# Designing a minibinder for a UpxY family antiterminator

The target is a UpxY family transcription antiterminator from Ignavibacteriota, possibly a single domain of the full protein. Its binding site spans a helix, a strand and nearby loops, with leucines and phenylalanines set among positively charged arginines.

Target sequence: MMQKEEDRKWYPLYTRSRFEKKAYQHLLEAGFEAYLPLKKAVHQWSDRKKIVEIPLFSSYVFVKVEKSKLRDVLSVYGIVRFIFFNGQPATVRNEEIELIKCLLERGTEIDVMDGKLEVGQQVVIKSGYLKGYSGRVHSFKGKNKLIIEIEGINKTMLVTVEKGWLQ

Starting minibinder, 86 residues: DLMDMLIVKLKKLVRYLQAGDEGIKDDVSGVADQIAIVQKTNKDPDLPKFAAAYARFDKKVKAGDFTDKDRQELIDLLKSYIKIAQ

Predicted starting complex, target first:
Amino acid sequence: MMQKEEDRKWYPLYTRSRFEKKAYQHLLEAGFEAYLPLKKAVHQWSDRKKIVEIPLFSSYVFVKVEKSKLRDVLSVYGIVRFIFFNGQPATVRNEEIELIKCLLERGTEIDVMDGKLEVGQQVVIKSGYLKGYSGRVHSFKGKNKLIIEIEGINKTMLVTVEKGWLQ
Amino acid sequence: DLMDMLIVKLKKLVRYLQAGDEGIKDDVSGVADQIAIVQKTNKDPDLPKFAAAYARFDKKVKAGDFTDKDRQELIDLLKSYIKIAQ
């Protein structure tokens, strides 16, 4: 029987270090809907550049399942544990997952840090593909960064935004 | 439900240890995290003693001081607790 969409939620999973892609593959092979956010990075070797895809969140992968399937997910090779909040597996909102996909599809420069930031001015983005998004913006090394906190994994994305989007 | 998840992780760790899996460091640490979570709400009288014994092995793995003797002892500890908790 097909599970209703509202009963399925995104759960962050902690994986073995440097095993994110394989753990993601194992989740798919086990029949789970999963998402591994990857960003493009440039590696320089002598006179050559190579574009590689690396996990946006080291040691994390996301699975969308109903709560009754969490034990089955935990059995997948390379999955170490769920993230917990108040004694329960933490979730990430569908909107947060779709935002990450949008940012990565656009090639947006994203830096990730652990925890929260207490800086920045509250703004509403005025133009561009993030038009209407409300959040805090702060300048780091001459670049305007939109601060997006993903509470379910205790991480913050610093998303480079253009000055014209703020005005 | 939390204890059930812990037992799944313990059985999984036993299989990895028996197979000589070289990537167990994160799994060992993940079990330690789950034990701490379960201890907050579960009143199993055997859990505190198991947690204390387990912490010794977690410490050895983190320090890079985990021998073949330690591995067999950890397997035995895990199997013993799984049997009690089921």

All structures and outcomes here are computed rather than measured, with the effect of each swap inferred from a predicted interface. Each variant is made from the best design so far, called the parent, and compared with it.

## The binder's loop and first helix

If the binder carries D21->F and G23->Q, is its binding predicted to get stronger? No, it is predicted to weaken. In the parent's loop, D21 forms a salt bridge with target R16 and a hydrogen bond to target Y77, while the backbone of G23 also bonds to R16. The variant cannot be placed reliably on the target, so its contacts are unknown. Phenylalanine can make neither of the aspartate's bonds, though either swap could be responsible.

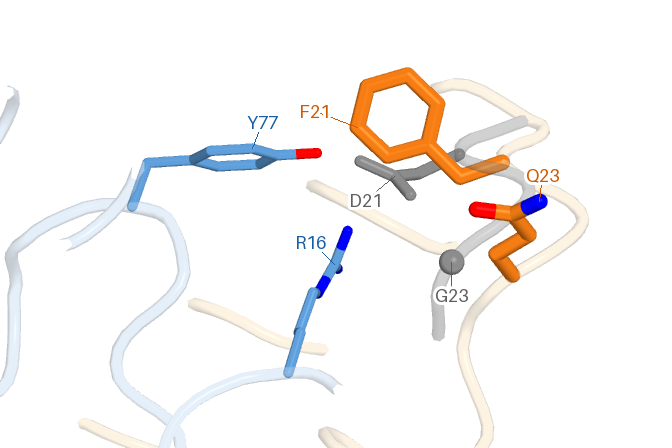
D21->F and G23->Q are overlaid on the parent's pose near target R16 and Y77, with old side chains gray, new ones orange and target residues blue. Throughout, dashed lines are the polar contacts of just the one model drawn; the description keeps to bonds found in a majority of the models.

Do L2->F and G23->S leave predicted binding unchanged? No, it goes down. The parent's L2, in the first helix, rests against target F84. No dependable arrangement emerges for the variant, and the effect of the larger ring cannot be separated from that of losing the loop glycine.

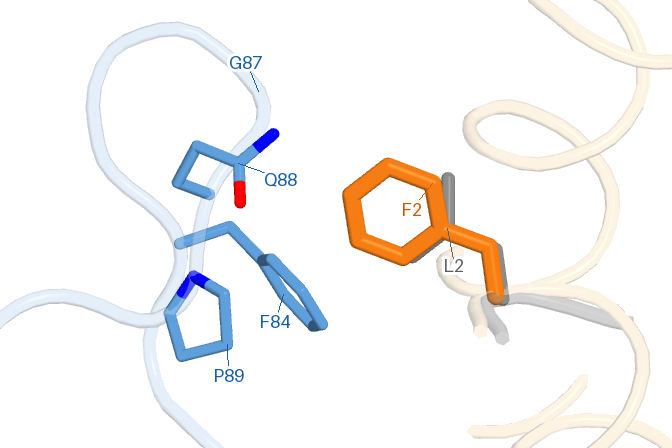
L2->F is shown beside target F84 and P89.

Is modelled binding enhanced by Y16->L with D21->E? No, it is diminished. Both binder positions address target Y77 in the parent: Y16 leans on it from the first helix, and D21 hydrogen-bonds to it. Removing an aromatic ring and lengthening the acid may spoil that fit, but the variant's placement is too uncertain to tell.

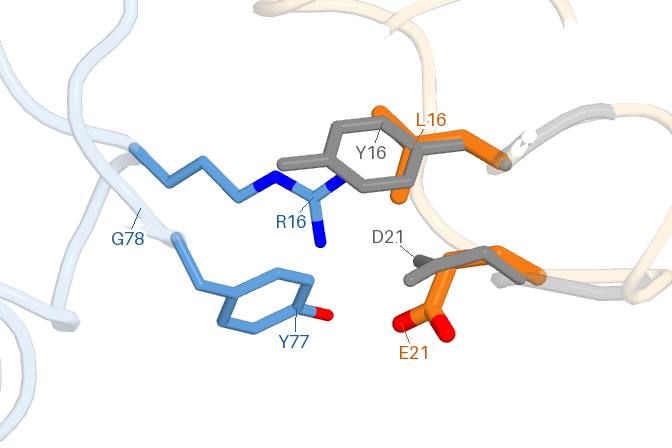
Y16->L and D21->E are overlaid on the parent's pose near target R16 and Y77.

What impact do M5->L and G23->D have on expected binding strength? It decreases. The parent's M5 reaches from the first helix to target L70 and L74, while the variant has no clear binding mode. Branched leucine may fit less well than flexible methionine, or the loop may need its glycine. The starting design remains the parent.

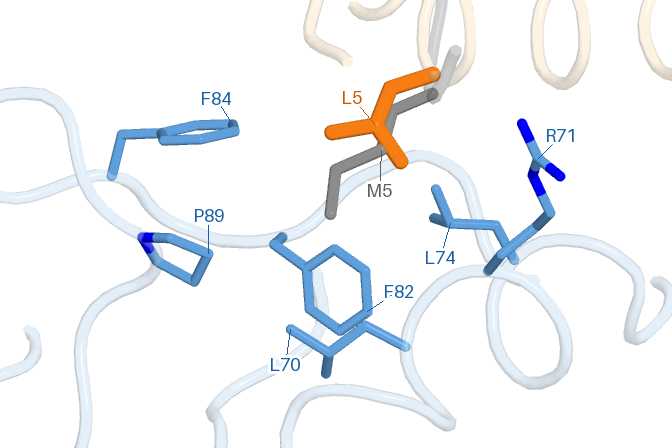
M5->L is shown among target L70, L74 and F82.

## The second helix and its surroundings

Would D33->F strengthen predicted binding? Yes, it would. In the binder's second helix, D33 forms a salt bridge with target R81, whereas F33 lies against both R81 and target F84. An aromatic ring can cover an arginine's flat end or hydrocarbon stem, and burying this surface probably outweighs the lost charge pair. This variant becomes the parent.

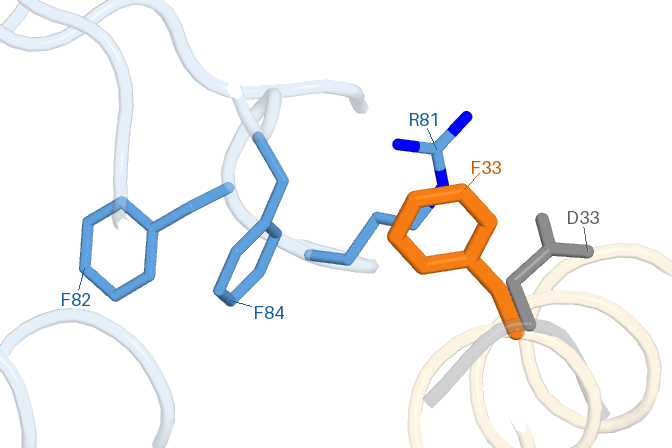
D33->F is shown beside target R81, F82 and F84.

Does G23->N leave computed binding where it was? No, it falls steeply. The parent's G23 backbone hydrogen-bonds to target R16, but the variant yields no trustworthy complex to compare. Because this swap stands alone, it suggests that glycine itself matters, perhaps by allowing a backbone shape that other residues find costly.

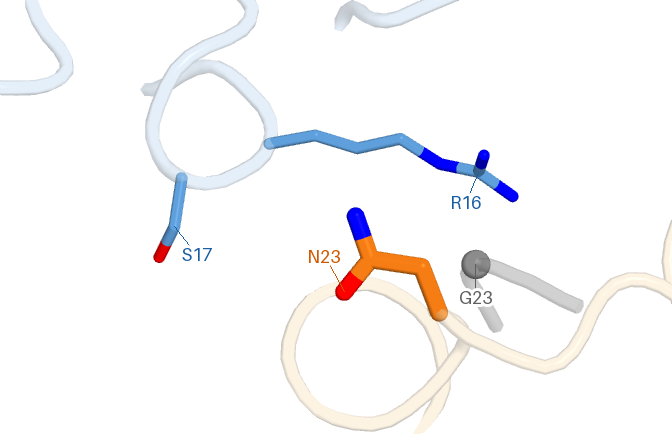
G23->N is shown near target R16 and S17.

Is predicted binding enhanced by M5->Q with I24->M? No, it is greatly diminished. In this parent, M5 sits against target L70, L74 and F82, while I24 in the second helix only grazes target R16. The new contacts are unresolved. A polar amide seems a poor match for that oily patch, although the swap at binder position 24 may contribute.

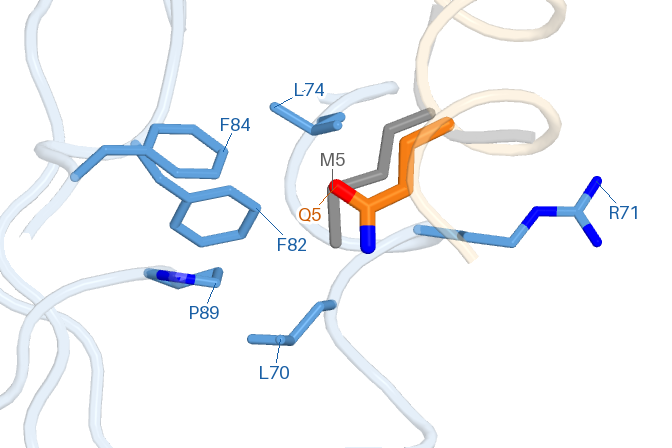
M5->Q is overlaid on the parent's pose among target L70, L74 and F82.

How do D27->S and F33->L affect modelled binding strength? It decreases sharply. The parent's second helix uses D27 for a salt bridge with target R16 and F33 to cover target R81 and F84. Serine lacks the charge and leucine lacks the flat ring, so both contacts may suffer, but the variant has no reliable placement to confirm this.

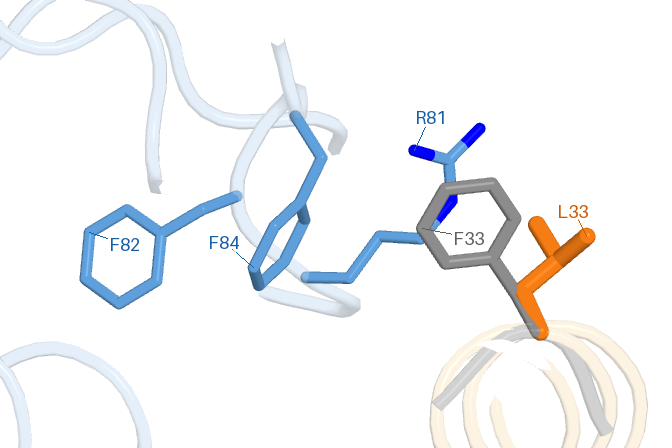
F33->L is overlaid on the parent's pose beside target R81 and F84.

## The hydrophobic patch and the loop

If the binder carries L2->S and M5->Y, is its binding expected to get stronger? Yes, it is. In the first helix, Y5 keeps methionine's contacts with target L70, L74 and F82 and adds target R71. S2 gives up leucine's contact with target F84, and binder D4 loses its contact with R71. A ring that fills the patch more fully is a plausible explanation, though neither swap is tested alone. Both carry forward into the new parent.

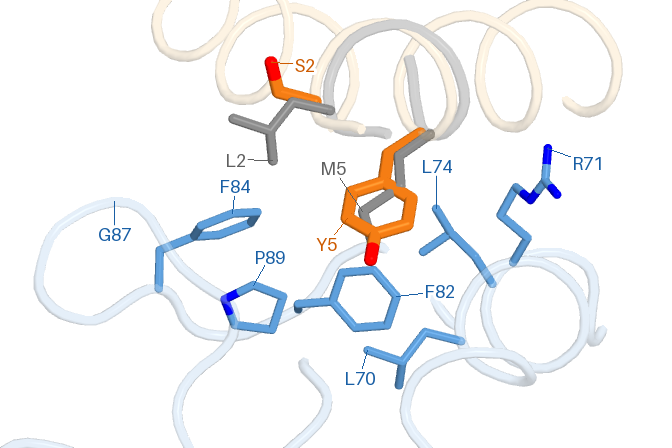
M5->Y and L2->S are shown with target L70, R71, L74, F82 and F84.

Is predicted binding unchanged by F33->W and Q34->V? No, it drops a long way. The parent's F33 lies against target R81 and F84, and its Q34 just brushes F84. How the variant would dock is unclear. Tryptophan may be too bulky here, and valine, which branches close to the backbone, may unsettle the second helix.

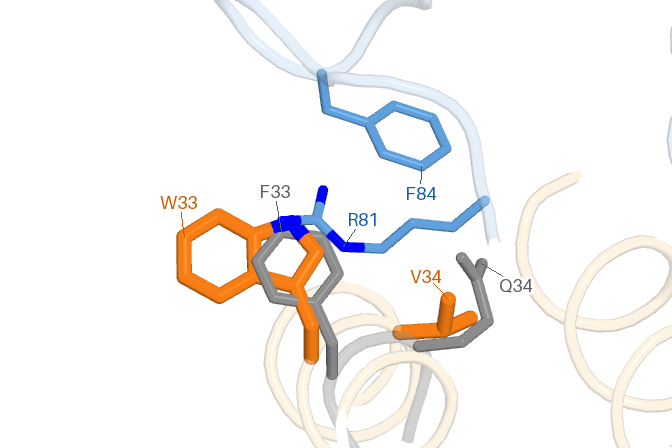
F33->W and Q34->V are shown beside target R81 and F84.

Does G23->N enhance computed binding in the current parent? No, it diminishes it, though less severely than before. Binder N23 keeps the backbone hydrogen bond that glycine makes to target R16, so the contacts do not explain the loss. Strain in the loop would fit both tests of this swap, but remains an inference.

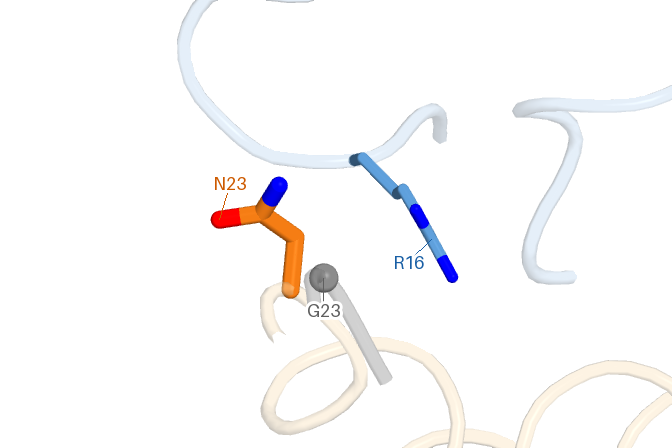
G23->N is shown next to target R16.

What do Y5->F and K9->Q do to predicted binding strength? It increases greatly. Binder F5 retains the contacts with target L70, R71, L74 and F82 and also reaches P89. One helical turn along, Q9 touches target L74 and hydrogen-bonds to the backbone of target V80, just as lysine does. Elsewhere, binder Q34 settles against target F84, and binder D26 loses a hydrogen bond to target S17 while keeping the one to its backbone.

Dropping the hydroxyl may suit the nonpolar patch, and neutral glutamine may sit more comfortably than lysine at an arginine-rich site. The credit cannot be divided between them, and both swaps pass into the new parent.

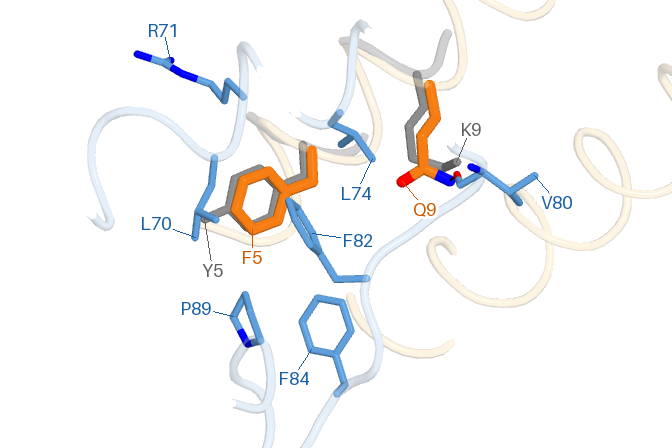
Y5->F and K9->Q are shown with target L70, L74, V80, F82 and P89.

## The acidic residues facing target R16

Would I24->D with D26->T make modelled binding stronger? No, it would become much weaker. In the parent's second helix, I24 hardly meets target R16, but D26 lies along it and bonds to the backbone of target S17. The variant gives no convincing bound structure. Threonine may fail to reproduce the aspartate's interactions, or a charge replacing isoleucine may disturb the binder's own fold.

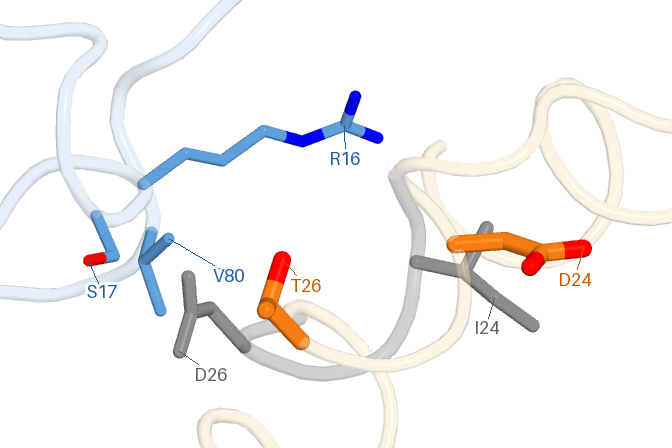
I24->D and D26->T are overlaid on the parent's pose near target R16, S17 and V80.

Do F5->Y and D27->Q leave expected binding unchanged? No, it goes down. Binder Y5 keeps most of phenylalanine's contacts but loses target R71. Binder Q27 trades the salt bridge with target R16 for a glancing touch on target I79 and V80. In the binder's loop, D21 and G23 also lose their bonds to R16, and D21 now rests against target Y77. Removing one acid may therefore loosen the whole network around this arginine.

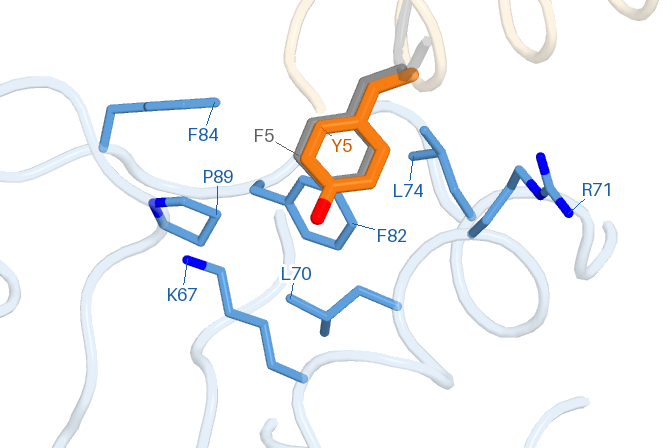
F5->Y is shown among target L70, R71, L74, F82 and P89.

Is predicted binding enhanced when F5->Y comes with D27->E? No, it is essentially unaltered, and the parent stays. Binder Y5 meets the same target residues as F5. Binder E27 keeps the salt bridge with target R16 and also lies against it, while D26 regains its hydrogen bond to target S17.

This variant differs from the previous one only at binder position 27, which suggests that negative charge matters more there than exact length. It also shows that tyrosine at position 5 can be tolerated, so the earlier large gain need not have come from removing the hydroxyl.

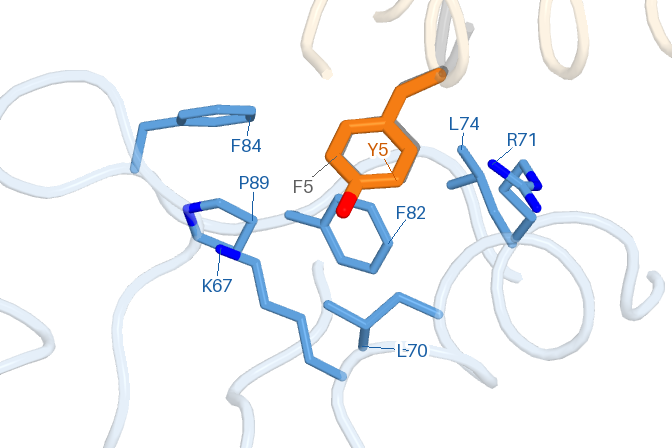
F5->Y is shown with target K67, L70, R71, L74 and F82.

What is the impact of F5->Y and D26->R on computed binding strength? It decreases substantially. The parent's F5 occupies the hydrophobic patch and its D26 engages target R16 and S17, while the variant cannot be positioned with confidence. Since tyrosine is tolerated in other variants, the likelier cause is repulsion between the new arginine and target R16, though that swap is not isolated.

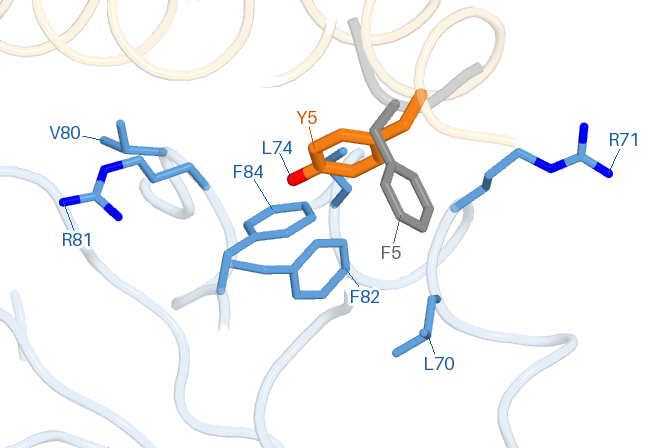
F5->Y is overlaid on the parent's pose near target L70, R71, L74 and F82.

## The whole interface

The best design is the parent produced by Y5->F and K9->Q. Relative to the start it carries L2->S, M5->F, K9->Q and D33->F. Its interface is modelled with confidence, and its predicted binding is far stronger than the starting design's.

Final sequence: DSMDFLIVQLKKLVRYLQAGDEGIKDDVSGVAFQIAIVQKTNKDPDLPKFAAAYARFDKKVKAGDFTDKDRQELIDLLKSYIKIAQ

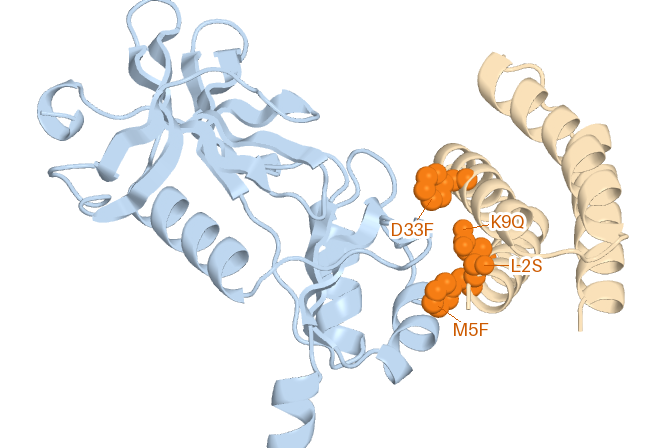
The final complex is shown with the target pale blue, the binder pale orange and the side chains that differ from the start as orange spheres.

The predictions favor two aromatic anchors on the binder: phenylalanine or tyrosine at position 5, against target L70, R71, L74 and F82, and phenylalanine at 33, against target R81 and F84. Binder V8, Q34 and I37 extend these contacts, and Y16 meets target Y77. Along the first helix, glutamine at 9 and lysine at 12 supply hydrogen bonds to the target's backbone, while position 2 can be small and polar.

Around target R16, the predictions favor keeping the binder's glycine at 23, aspartates at 21 and 26, and either acid at 27. They disfavor replacing that glycine and, on the less direct evidence of paired swaps, removing or reversing those negative charges, putting glutamine at 5, or exchanging the phenylalanine at 33 for leucine or tryptophan.